# Mutating a nanobody against a Myxococcota SCO family protein

How does a nanobody grip a protein surface on which small hydrophobic side chains, exposed backbone and acidic groups lie side by side? Covering the hydrophobic parts sheds water favorably, but any polar group buried along the way needs a new partner. That is the problem posed by this site on an SCO family protein from Myxococcota. All structures here are modelled, and every verdict on binding comes from calculation rather than experiment.

The target sequence: MSQSESVGAATAPDEDAFARARMPPPEERGNWLRRLFVRYPWHLSAVVGILCITWYGLRNRHIPEPPEVMFQVPAFSLVDQDGAVFSAETMQGDVWIASFFFTSCPSICPRITKAMMELQAKLDEADVPVRLVSFSVDPENDTPEVLKRYANTAGADEQRWRFVTGPRAEMESLVVGGFKTAMDPKEREGSVGMFDIAHTTKLVLIDRDGGVRGYYNTDPEGLDEVFHRSQHVLRAR

The starting nanobody: QVQLQESGGGLVQAGGSLRLSCAASGSDVIFLGMGWYRQAPGKQREFVAISLPTGTTYAGSVKGRFTISRDNAKNTVYLQMNSLEPEDTAVYYCNVAEGKSDYWGQGTQVTVSA

Folding the sequences together gives this model.
Amino acid sequence: MSQSESVGAATAPDEDAFARARMPPPEERGNWLRRLFVRYPWHLSAVVGILCITWYGLRNRHIPEPPEVMFQVPAFSLVDQDGAVFSAETMQGDVWIASFFFTSCPSICPRITKAMMELQAKLDEADVPVRLVSFSVDPENDTPEVLKRYANTAGADEQRWRFVTGPRAEMESLVVGGFKTAMDPKEREGSVGMFDIAHTTKLVLIDRDGGVRGYYNTDPEGLDEVFHRSQHVLRAR
Amino acid sequence: QVQLQESGGGLVQAGGSLRLSCAASGSDVIFLGMGWYRQAPGKQREFVAISLPTGTTYAGSVKGRFTISRDNAKNTVYLQMNSLEPEDTAVYYCNVAEGKSDYWGQGTQVTVSA
């Protein structure tokens, strides 16, 4: 009789108890699956049912489509905080989020900058290749040198986050004509000043082709939304 | 291949003037940006001025003293430097930018003596 890993019965003589308690043969070991089905049929059915429902729900989850393109950012030529040319071509192929600010702004712009810092941290942690751009709406005072110091104070990653200035007329044309105000479009139809845009706390999501995909608030809910929507736009090609 | 040739550097006394020139050769394109950078000993290269199609931008430290201009027919950018200070002492580099590419000159030394 081949020795097995069986365990003996308590009431029988040692030899019989040992023989009865010994580990079942390999063939019986395979049968434990069948015994589970017989012993716990309704529990296993419930588990399988829950798994099927969960799998069906996950399989049928609809990944939200990216926001629709609202309009195109026009061609422009400006400079970044290093004095390098910053144009629509600079951002070609990148998904990016724009903000509007100026360095001498006492209250609203610190909140916008803080929101962009938080967004940078979220993008860095998740390794999401979305870029950040902050346009100065006071470009005559916000020289590249001033913006460089501002960027350093904000802890900006220069690979991810650029600060942009340039000729006032070009900046005004881009900000007013290109990015259009979204605070109250009906009441501001046909007229958008740079200070009106600078007083908005909204961020702008732009796709790889320069398509504006939406405007987002700088509160925690808005930052979470733009963070996820930017990833949807990344996947949209 | 685009090549840049700077000229006009030299030694000048404080309060004096110099005019830098940079000619781009080997290209028929009109550049989006033509400008100047400088690097003082032991410092990082810094922006000085740039000419864009719609206007000019200056570093705060040179605004009002330096004037940039360009001649698109010659693909040449100029930097008129007035009221020079010893802090303006640096190697001045020409930079021109088109679309996806930018090009750098070899640099020209500007030295402003007290």

Residues are numbered sequentially along each chain, without an antibody numbering scheme. The site includes the target's strand residues Ser77, Leu78, Val79 and Val85, its loop residue Pro167, and the helical Glu89, Pro144 and Glu170. Every mutation is in the nanobody, and each trial is made on and compared with the best design so far, called the incumbent.

1. What happens when Ile50Leu and Pro53Glu are made together in CDR2? Ile50 rests against the target's Val79, while Pro53 only grazes its Ser77. Predicted binding is weaker, and the starting design stays. The variant has no reliably modelled pose, so its contacts cannot be read. Moving a branch point may spoil the fit at Val79, or replacing a rigid proline may loosen the loop, but this trial cannot separate the two.

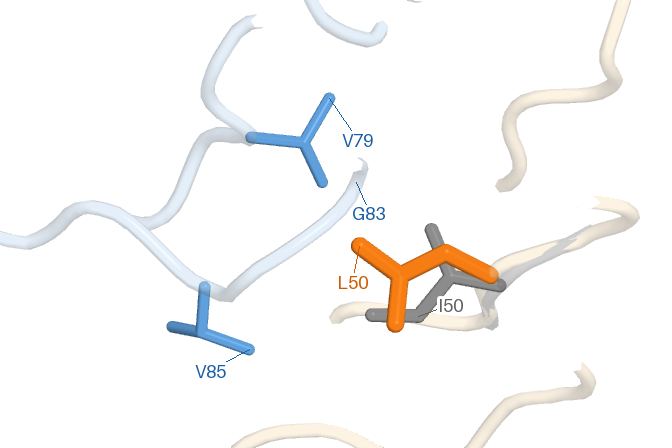
Ile50Leu overlaid on the earlier design's pose near Val79, Gly83 and Val85, with the old side chain gray, the new one orange and target residues blue. The close-ups each come from a single predicted structure, whose polar contacts are dashed; the discussion ignores those that don't recur across predictions.

2. How does Leu32Thr fare in CDR1, where the leucine just brushes the target's Ser77? It comes out behind in the prediction and is dropped. The model cannot place the variant with confidence. Threonine is shorter and branches next to the backbone, so it may lack the reach this position needs or alter the shape of the loop.

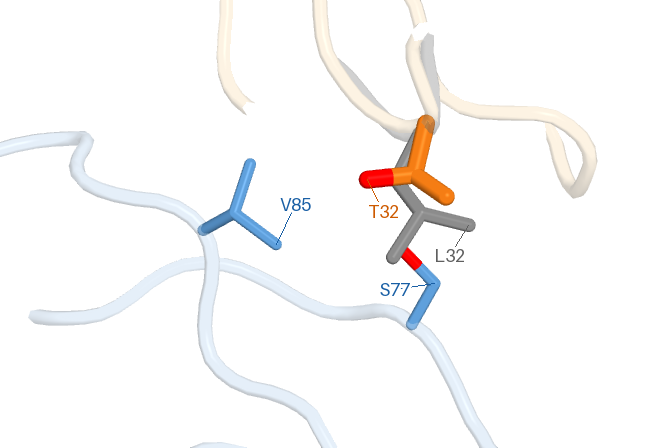
Leu32Thr overlaid on the earlier design's pose, with the target's Ser77 and Val85.

3. What does Ile50Thr do to the CDR2 position that leans on the target's Val79? Predicted binding weakens, and Ile50 is kept. Again no dependable pose emerges. Threonine branches like isoleucine but is smaller and carries a hydroxyl, which probably makes it a poor cover for a valine side chain that offers no hydrogen bond.

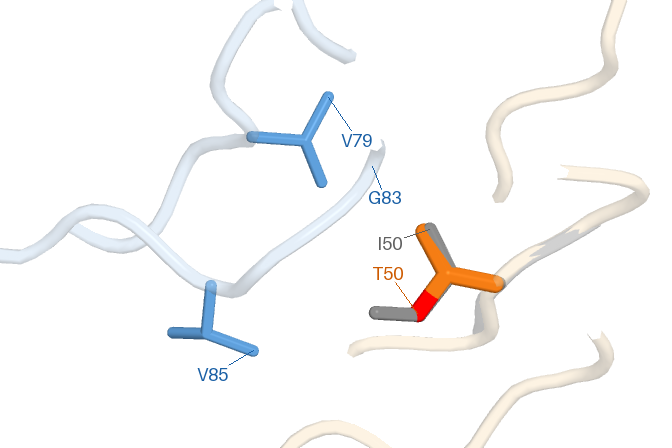
Ile50Thr overlaid on the earlier design's pose, with the target's Val79, Gly83 and Val85.

4. What follows from pairing Leu32Glu in CDR1 with Leu52Phe in CDR2? Leu32 lightly touches the target's Ser77, and Leu52 lies against its Leu78, Val79 and Pro167. The pair comes out ahead in the prediction and becomes the incumbent. Phe52 keeps Leu78 and Pro167 but trades Val79 for Ser77 and Val85, while Glu32 sits near the target's Glu89, a potentially repulsive neighbor. Elsewhere, the nanobody's Thr57 reaches the target's Gly166, and its framework Tyr37 loses a hydrogen bond to the backbone of Ala84. The ring's new packing is a tempting explanation, but neither mutation can be credited from this trial.

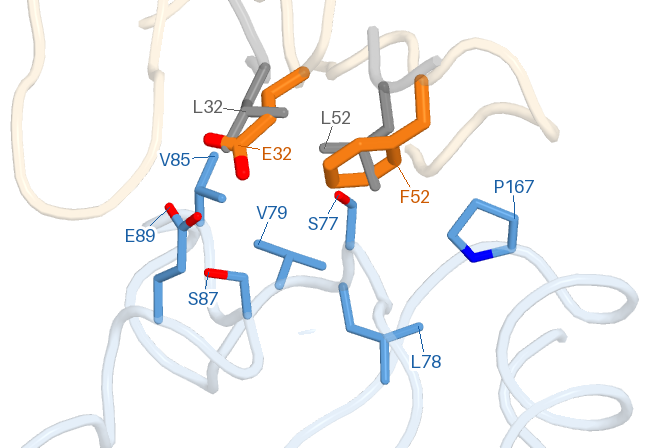
Leu52Phe and Leu32Glu, with the target's Ser77, Leu78, Val79, Val85, Ser87, Glu89 and Pro167.

5. How does the interface respond to Tyr58Leu, at a CDR2 position that skims the target's Thr143 and Pro144? Predicted binding is essentially unchanged, so the incumbent keeps Tyr58. The leucine still brushes Thr143, and the nanobody's Thr57 loses touch with Gly166. A residue this peripheral apparently gains little from having an aromatic ring.

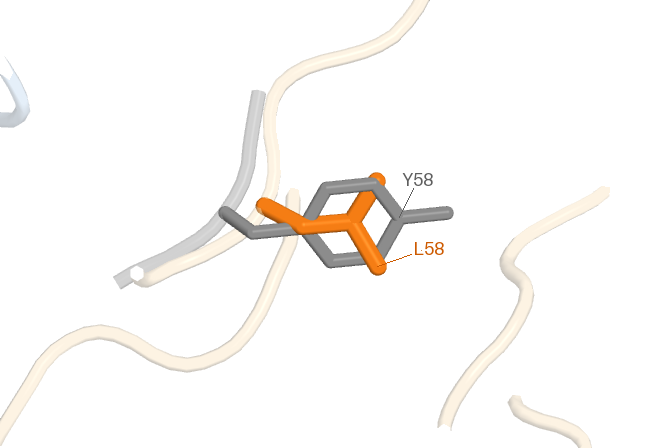
Tyr58Leu, with no target residue close enough to be drawn.

6. What comes of Thr56Leu, given that this CDR2 threonine makes only glancing contact with the target's Pro167? The variant falls behind in the prediction and is set aside. Leu56 makes no more of Pro167 than threonine did, and the neighboring Thr57 comes away from the target's Val79. The larger side chain may disturb the loop without burying any useful surface.

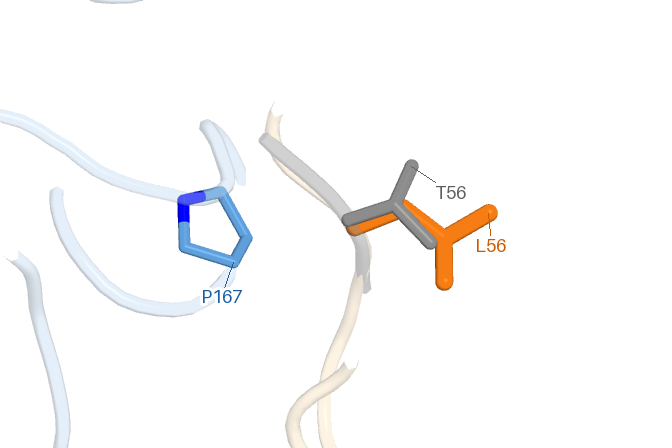
Thr56Leu, with the target's Pro167.

7. What is the effect of Glu98Tyr in CDR3, where the glutamate has no lasting contact with the target? Predicted binding is stronger, and Tyr98 is carried forward. The tyrosine has no lasting contact either, so the contacts do not explain the gain. Removing a negative charge near an acidic site could help, as could a change in the loop's preferred shape, but both are conjectures.

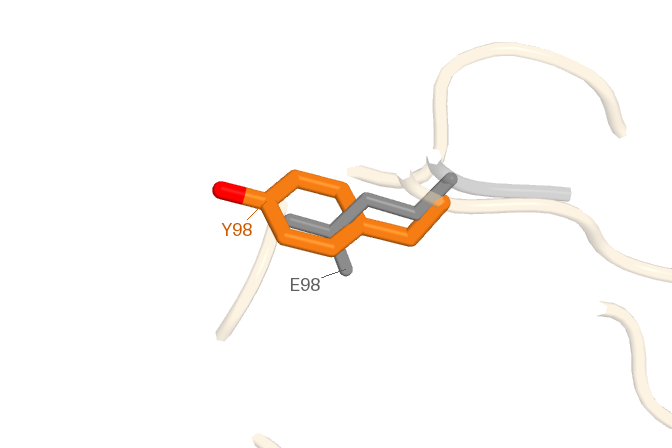
Glu98Tyr, with no target residue close enough to be drawn.

8. What happens when Phe52Leu restores the original CDR2 residue, removing a ring that lies on the target's Ser77, Leu78, Val85 and Pro167? This variant comes out ahead in the prediction and takes over as incumbent. Leu52 settles against Leu78, Val79 and Pro167, the nanobody's Ile50 regains Val79, and its Tyr37 hydrogen-bonds to the backbone of Asp82 and Ala84. In exchange, its Thr54 loses a hydrogen bond to Glu170 and its Thr57 leaves Gly166. The smaller side chain probably lets the nanobody sit more snugly over Val79. In hindsight, Glu32 looks the likelier source of the gain in trial 4, although Tyr98 has since changed the background.

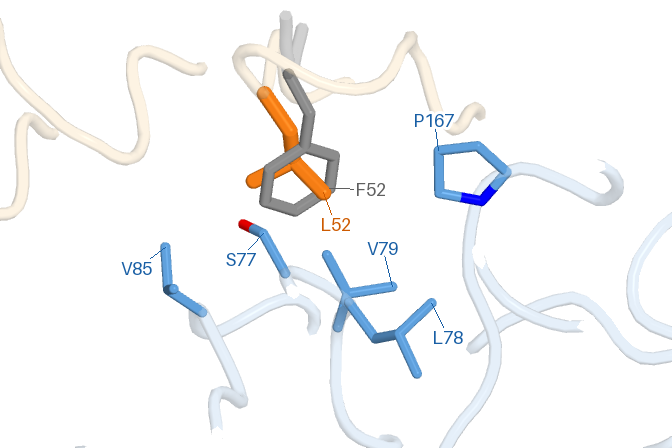
Phe52Leu, with the target's Ser77, Leu78, Val79, Val85 and Pro167.

9. How do Thr54Tyr in CDR2 and Ala97Tyr in CDR3 perform together? Thr54 now hydrogen-bonds to the backbone of the target's Ser77 and rests on Glu170, while Ala97 is in faint contact with Val85. Predicted binding is weaker, and neither mutation is kept. Tyr54 stays on Glu170 without the hydrogen bond, and Tyr97 presses against Val85. The nanobody's Glu32 gains contact with Ser77 and Val85, but the backbone of its Gly60 loses a hydrogen bond to Glu145. The added bulk may shift the whole nanobody, though either tyrosine could be responsible.

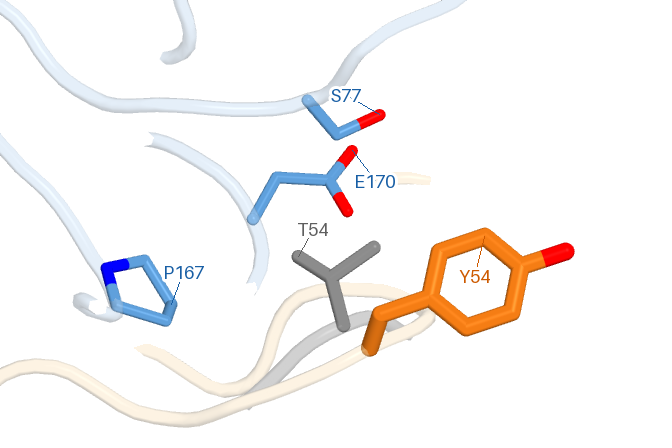
Thr54Tyr, with the target's Ser77, Pro167 and Glu170.

10. What does Thr54Arg do to the same CDR2 position, where threonine bonds to the target's Ser77 backbone and touches Glu170? The prediction puts it ahead, making it the new incumbent. Arg54 lies along Glu170 and forms a salt bridge with it. The nanobody's Glu32 now hydrogen-bonds to Ser77 and packs against Ser77 and Val85, while its Tyr37 gives up the bonds to Asp82 and Ala84. Similar Glu32 contacts appeared in trial 9 without a net gain, so the salt bridge is the more convincing explanation.

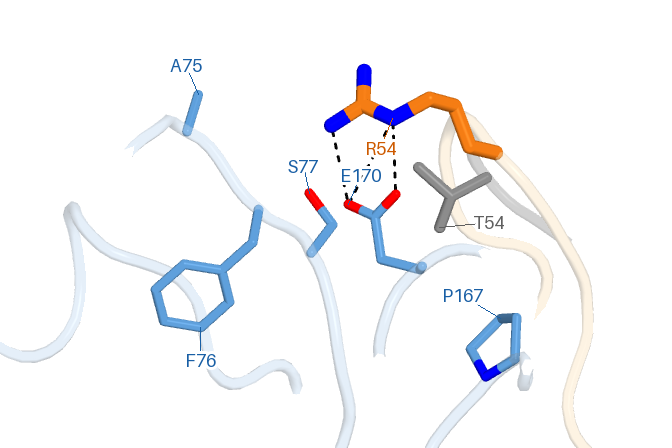
Thr54Arg, with the target's Ala75, Phe76, Ser77, Pro167 and Glu170.

11. How does Glu32Leu change matters in CDR1? Glu32 hydrogen-bonds to the target's Ser77 and Ser87 and lies against Ser77 and Val85, with the like charge of Glu89 nearby. Predicted binding is much weaker, so Glu32 stays. The variant finds no trustworthy pose. Leucine removes the possible repulsion but cannot bond to the serines, which suggests that in this design the hydrogen bonds are worth more than the nearby charge costs.

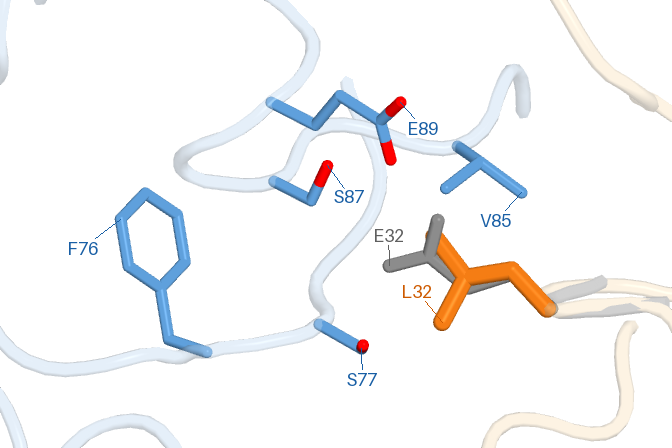
Glu32Leu overlaid on the earlier design's pose, with the target's Phe76, Ser77, Val85, Ser87 and Glu89.

12. What results from Gly33Asp, at a CDR1 glycine that just reaches the target's Val85? It lands far behind in the prediction and is discarded. With no convincing pose, the reason must be inferred. Aspartate would push a charge toward a hydrophobic side chain where there may be little room, and the loop may also depend on glycine's backbone freedom.

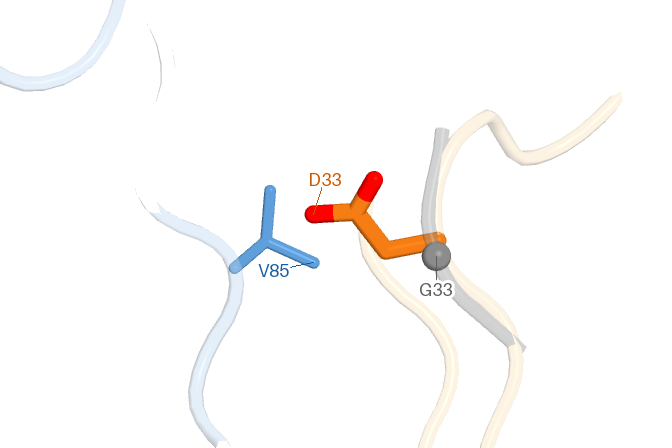
Gly33Asp overlaid on the earlier design's pose, with the target's Val85.

13. How does Leu52Trp fare in CDR2, where leucine now nestles among the target's Ser77, Leu78, Val79 and Pro167? Predicted binding is far weaker, and Leu52 remains. The model no longer settles on a pose. Phenylalanine was accommodated but trailed leucine, so the still larger indole probably exceeds the available space.

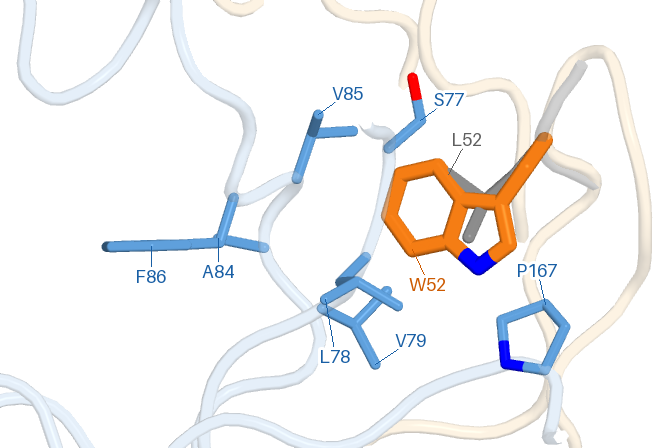
Leu52Trp overlaid on the earlier design's pose, with the target's Ser77, Leu78, Val79, Ala84, Val85, Phe86 and Pro167.

14. What about Leu52Glu, replacing that same leucine between the target's Ser77, Leu78, Val79 and Pro167? The variant comes out well behind in the prediction, by a large margin, and is not retained. Its placement is uncertain. Glutamate is close to leucine in size, so the likely trouble is the cost of stripping water from a carboxylate in a mostly hydrophobic spot.

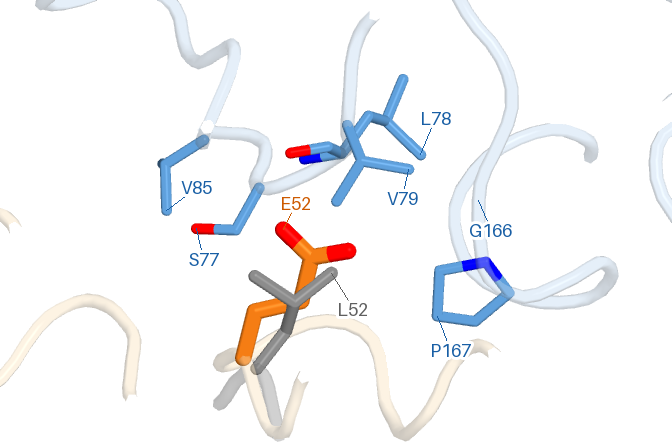
Leu52Glu overlaid on the earlier design's pose, with the target's Ser77, Leu78, Val79, Val85, Gly166 and Pro167.

15. What is the consequence of Arg54Glu, at the CDR2 arginine that rests on the target's Glu170 and pairs with its charge? Predicted binding becomes much weaker, and the incumbent holds. No reliable pose is found. The mutation would replace an attraction with a repulsion, and the series fits that reading: the positive side chain does best, neutral threonine is workable, and the negative one does poorly.

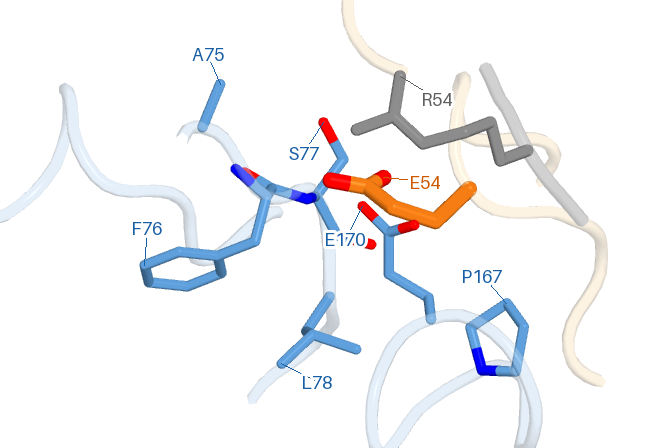
Arg54Glu overlaid on the earlier design's pose, with the target's Ala75, Phe76, Ser77, Leu78, Pro167 and Glu170.

16. How does Leu52Tyr compare with the CDR2 leucine and its contacts to the target's Ser77, Leu78, Val79 and Pro167? It trails far behind in the prediction, leaving Leu52 in place. The modelled pose is too uncertain to interpret. Tyrosine differs from the tolerated phenylalanine only by a hydroxyl, which may add too much length or lack a partner, though phenylalanine was tried in earlier backgrounds.

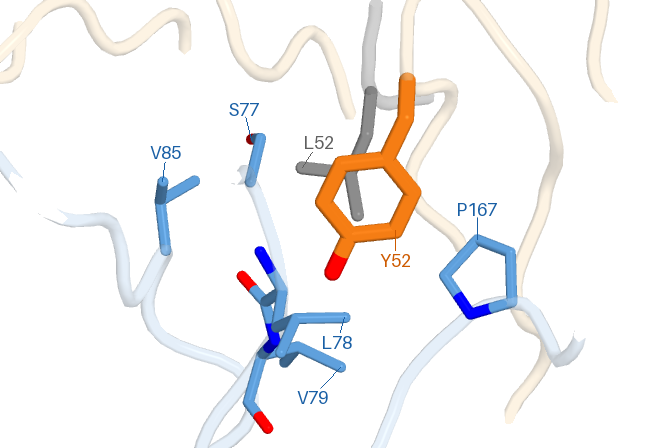
Leu52Tyr, with the target's Ser77, Leu78, Val79, Val85 and Pro167.

17. What happens when Glu32Leu in CDR1 is combined with Thr57Val in CDR2? Glu32 bonds to the target's Ser77 and Ser87 and touches Val85 near Glu89, while Thr57 rests on Val79 and Pro144. Predicted binding is about level with the incumbent, which is retained. Leu32 packs against Ser77 and Val85 without the hydrogen bonds. Val57 keeps threonine's contacts and adds Gly166 and Pro167, and the nanobody's Tyr37 regains its bond to the Ala84 backbone. Since Glu32Leu alone was far behind in trial 11, Thr57Val evidently compensates, probably because a methyl suits this hydrophobic patch better than a hydroxyl. Whether it would also help alongside Glu32 is untested.

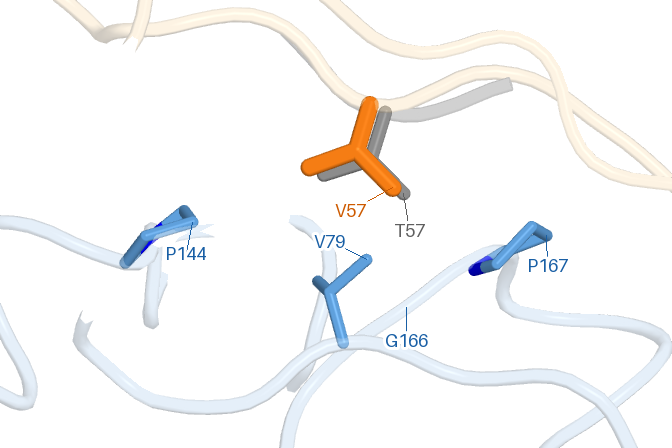
Thr57Val, with the target's Val79, Pro144, Gly166 and Pro167.

The best design overall is the one from trial 10, which differs from the start by Leu32Glu, Thr54Arg and Glu98Tyr. It comes out far ahead of the starting nanobody in the prediction, and its interface is modelled with confidence.

Its sequence: QVQLQESGGGLVQAGGSLRLSCAASGSDVIFEGMGWYRQAPGKQREFVAISLPRGTTYAGSVKGRFTISRDNAKNTVYLQMNSLEPEDTAVYYCNVAYGKSDYWGQGTQVTVSA

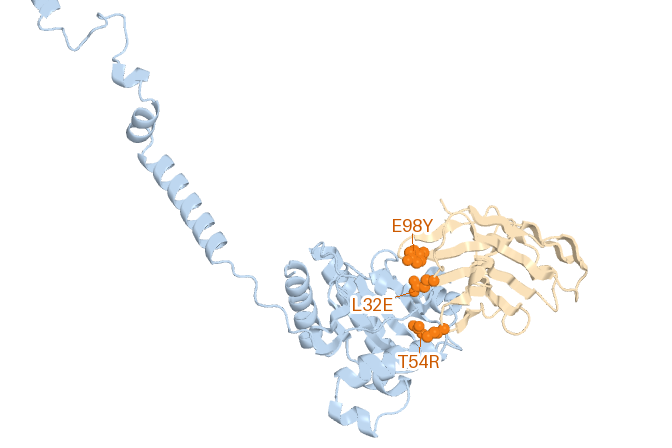
The whole final complex, with the target pale blue, the nanobody pale orange and the side chains that differ from the start as orange spheres.

What, then, does this target want from a binder? The predictions favor a compact hydrophobic center, with the nanobody's Leu52 against the target's Leu78, Val79 and Pro167, and its Ile50 on Val79. Position 57 adjoins this center and suits a small branched residue: threonine serves, and valine compensates when position 32 is leucine. At the edges, they favor arginine at 54 to pair with the target's Glu170 and glutamate at 32 to bond to its Ser77 and Ser87. Tyrosine is preferred to glutamate at 98, for reasons the contacts leave open.

The modelled interface also draws on nanobody residues that were never varied. Tyr37, Gly60 and Lys63 in the framework and Lys100 in CDR3 hydrogen-bond to the target's Gly83, Glu145, Glu140 and Gln92 respectively, and Phe47 covers its Gly83 and Pro144.

The predictions argue against bulky rings at 52, especially tryptophan and tyrosine, and against acidic side chains at 33, 52 and 54. They also disfavor threonine at 32 or 50, leucine at 56, and giving up Glu32 without a compensating change.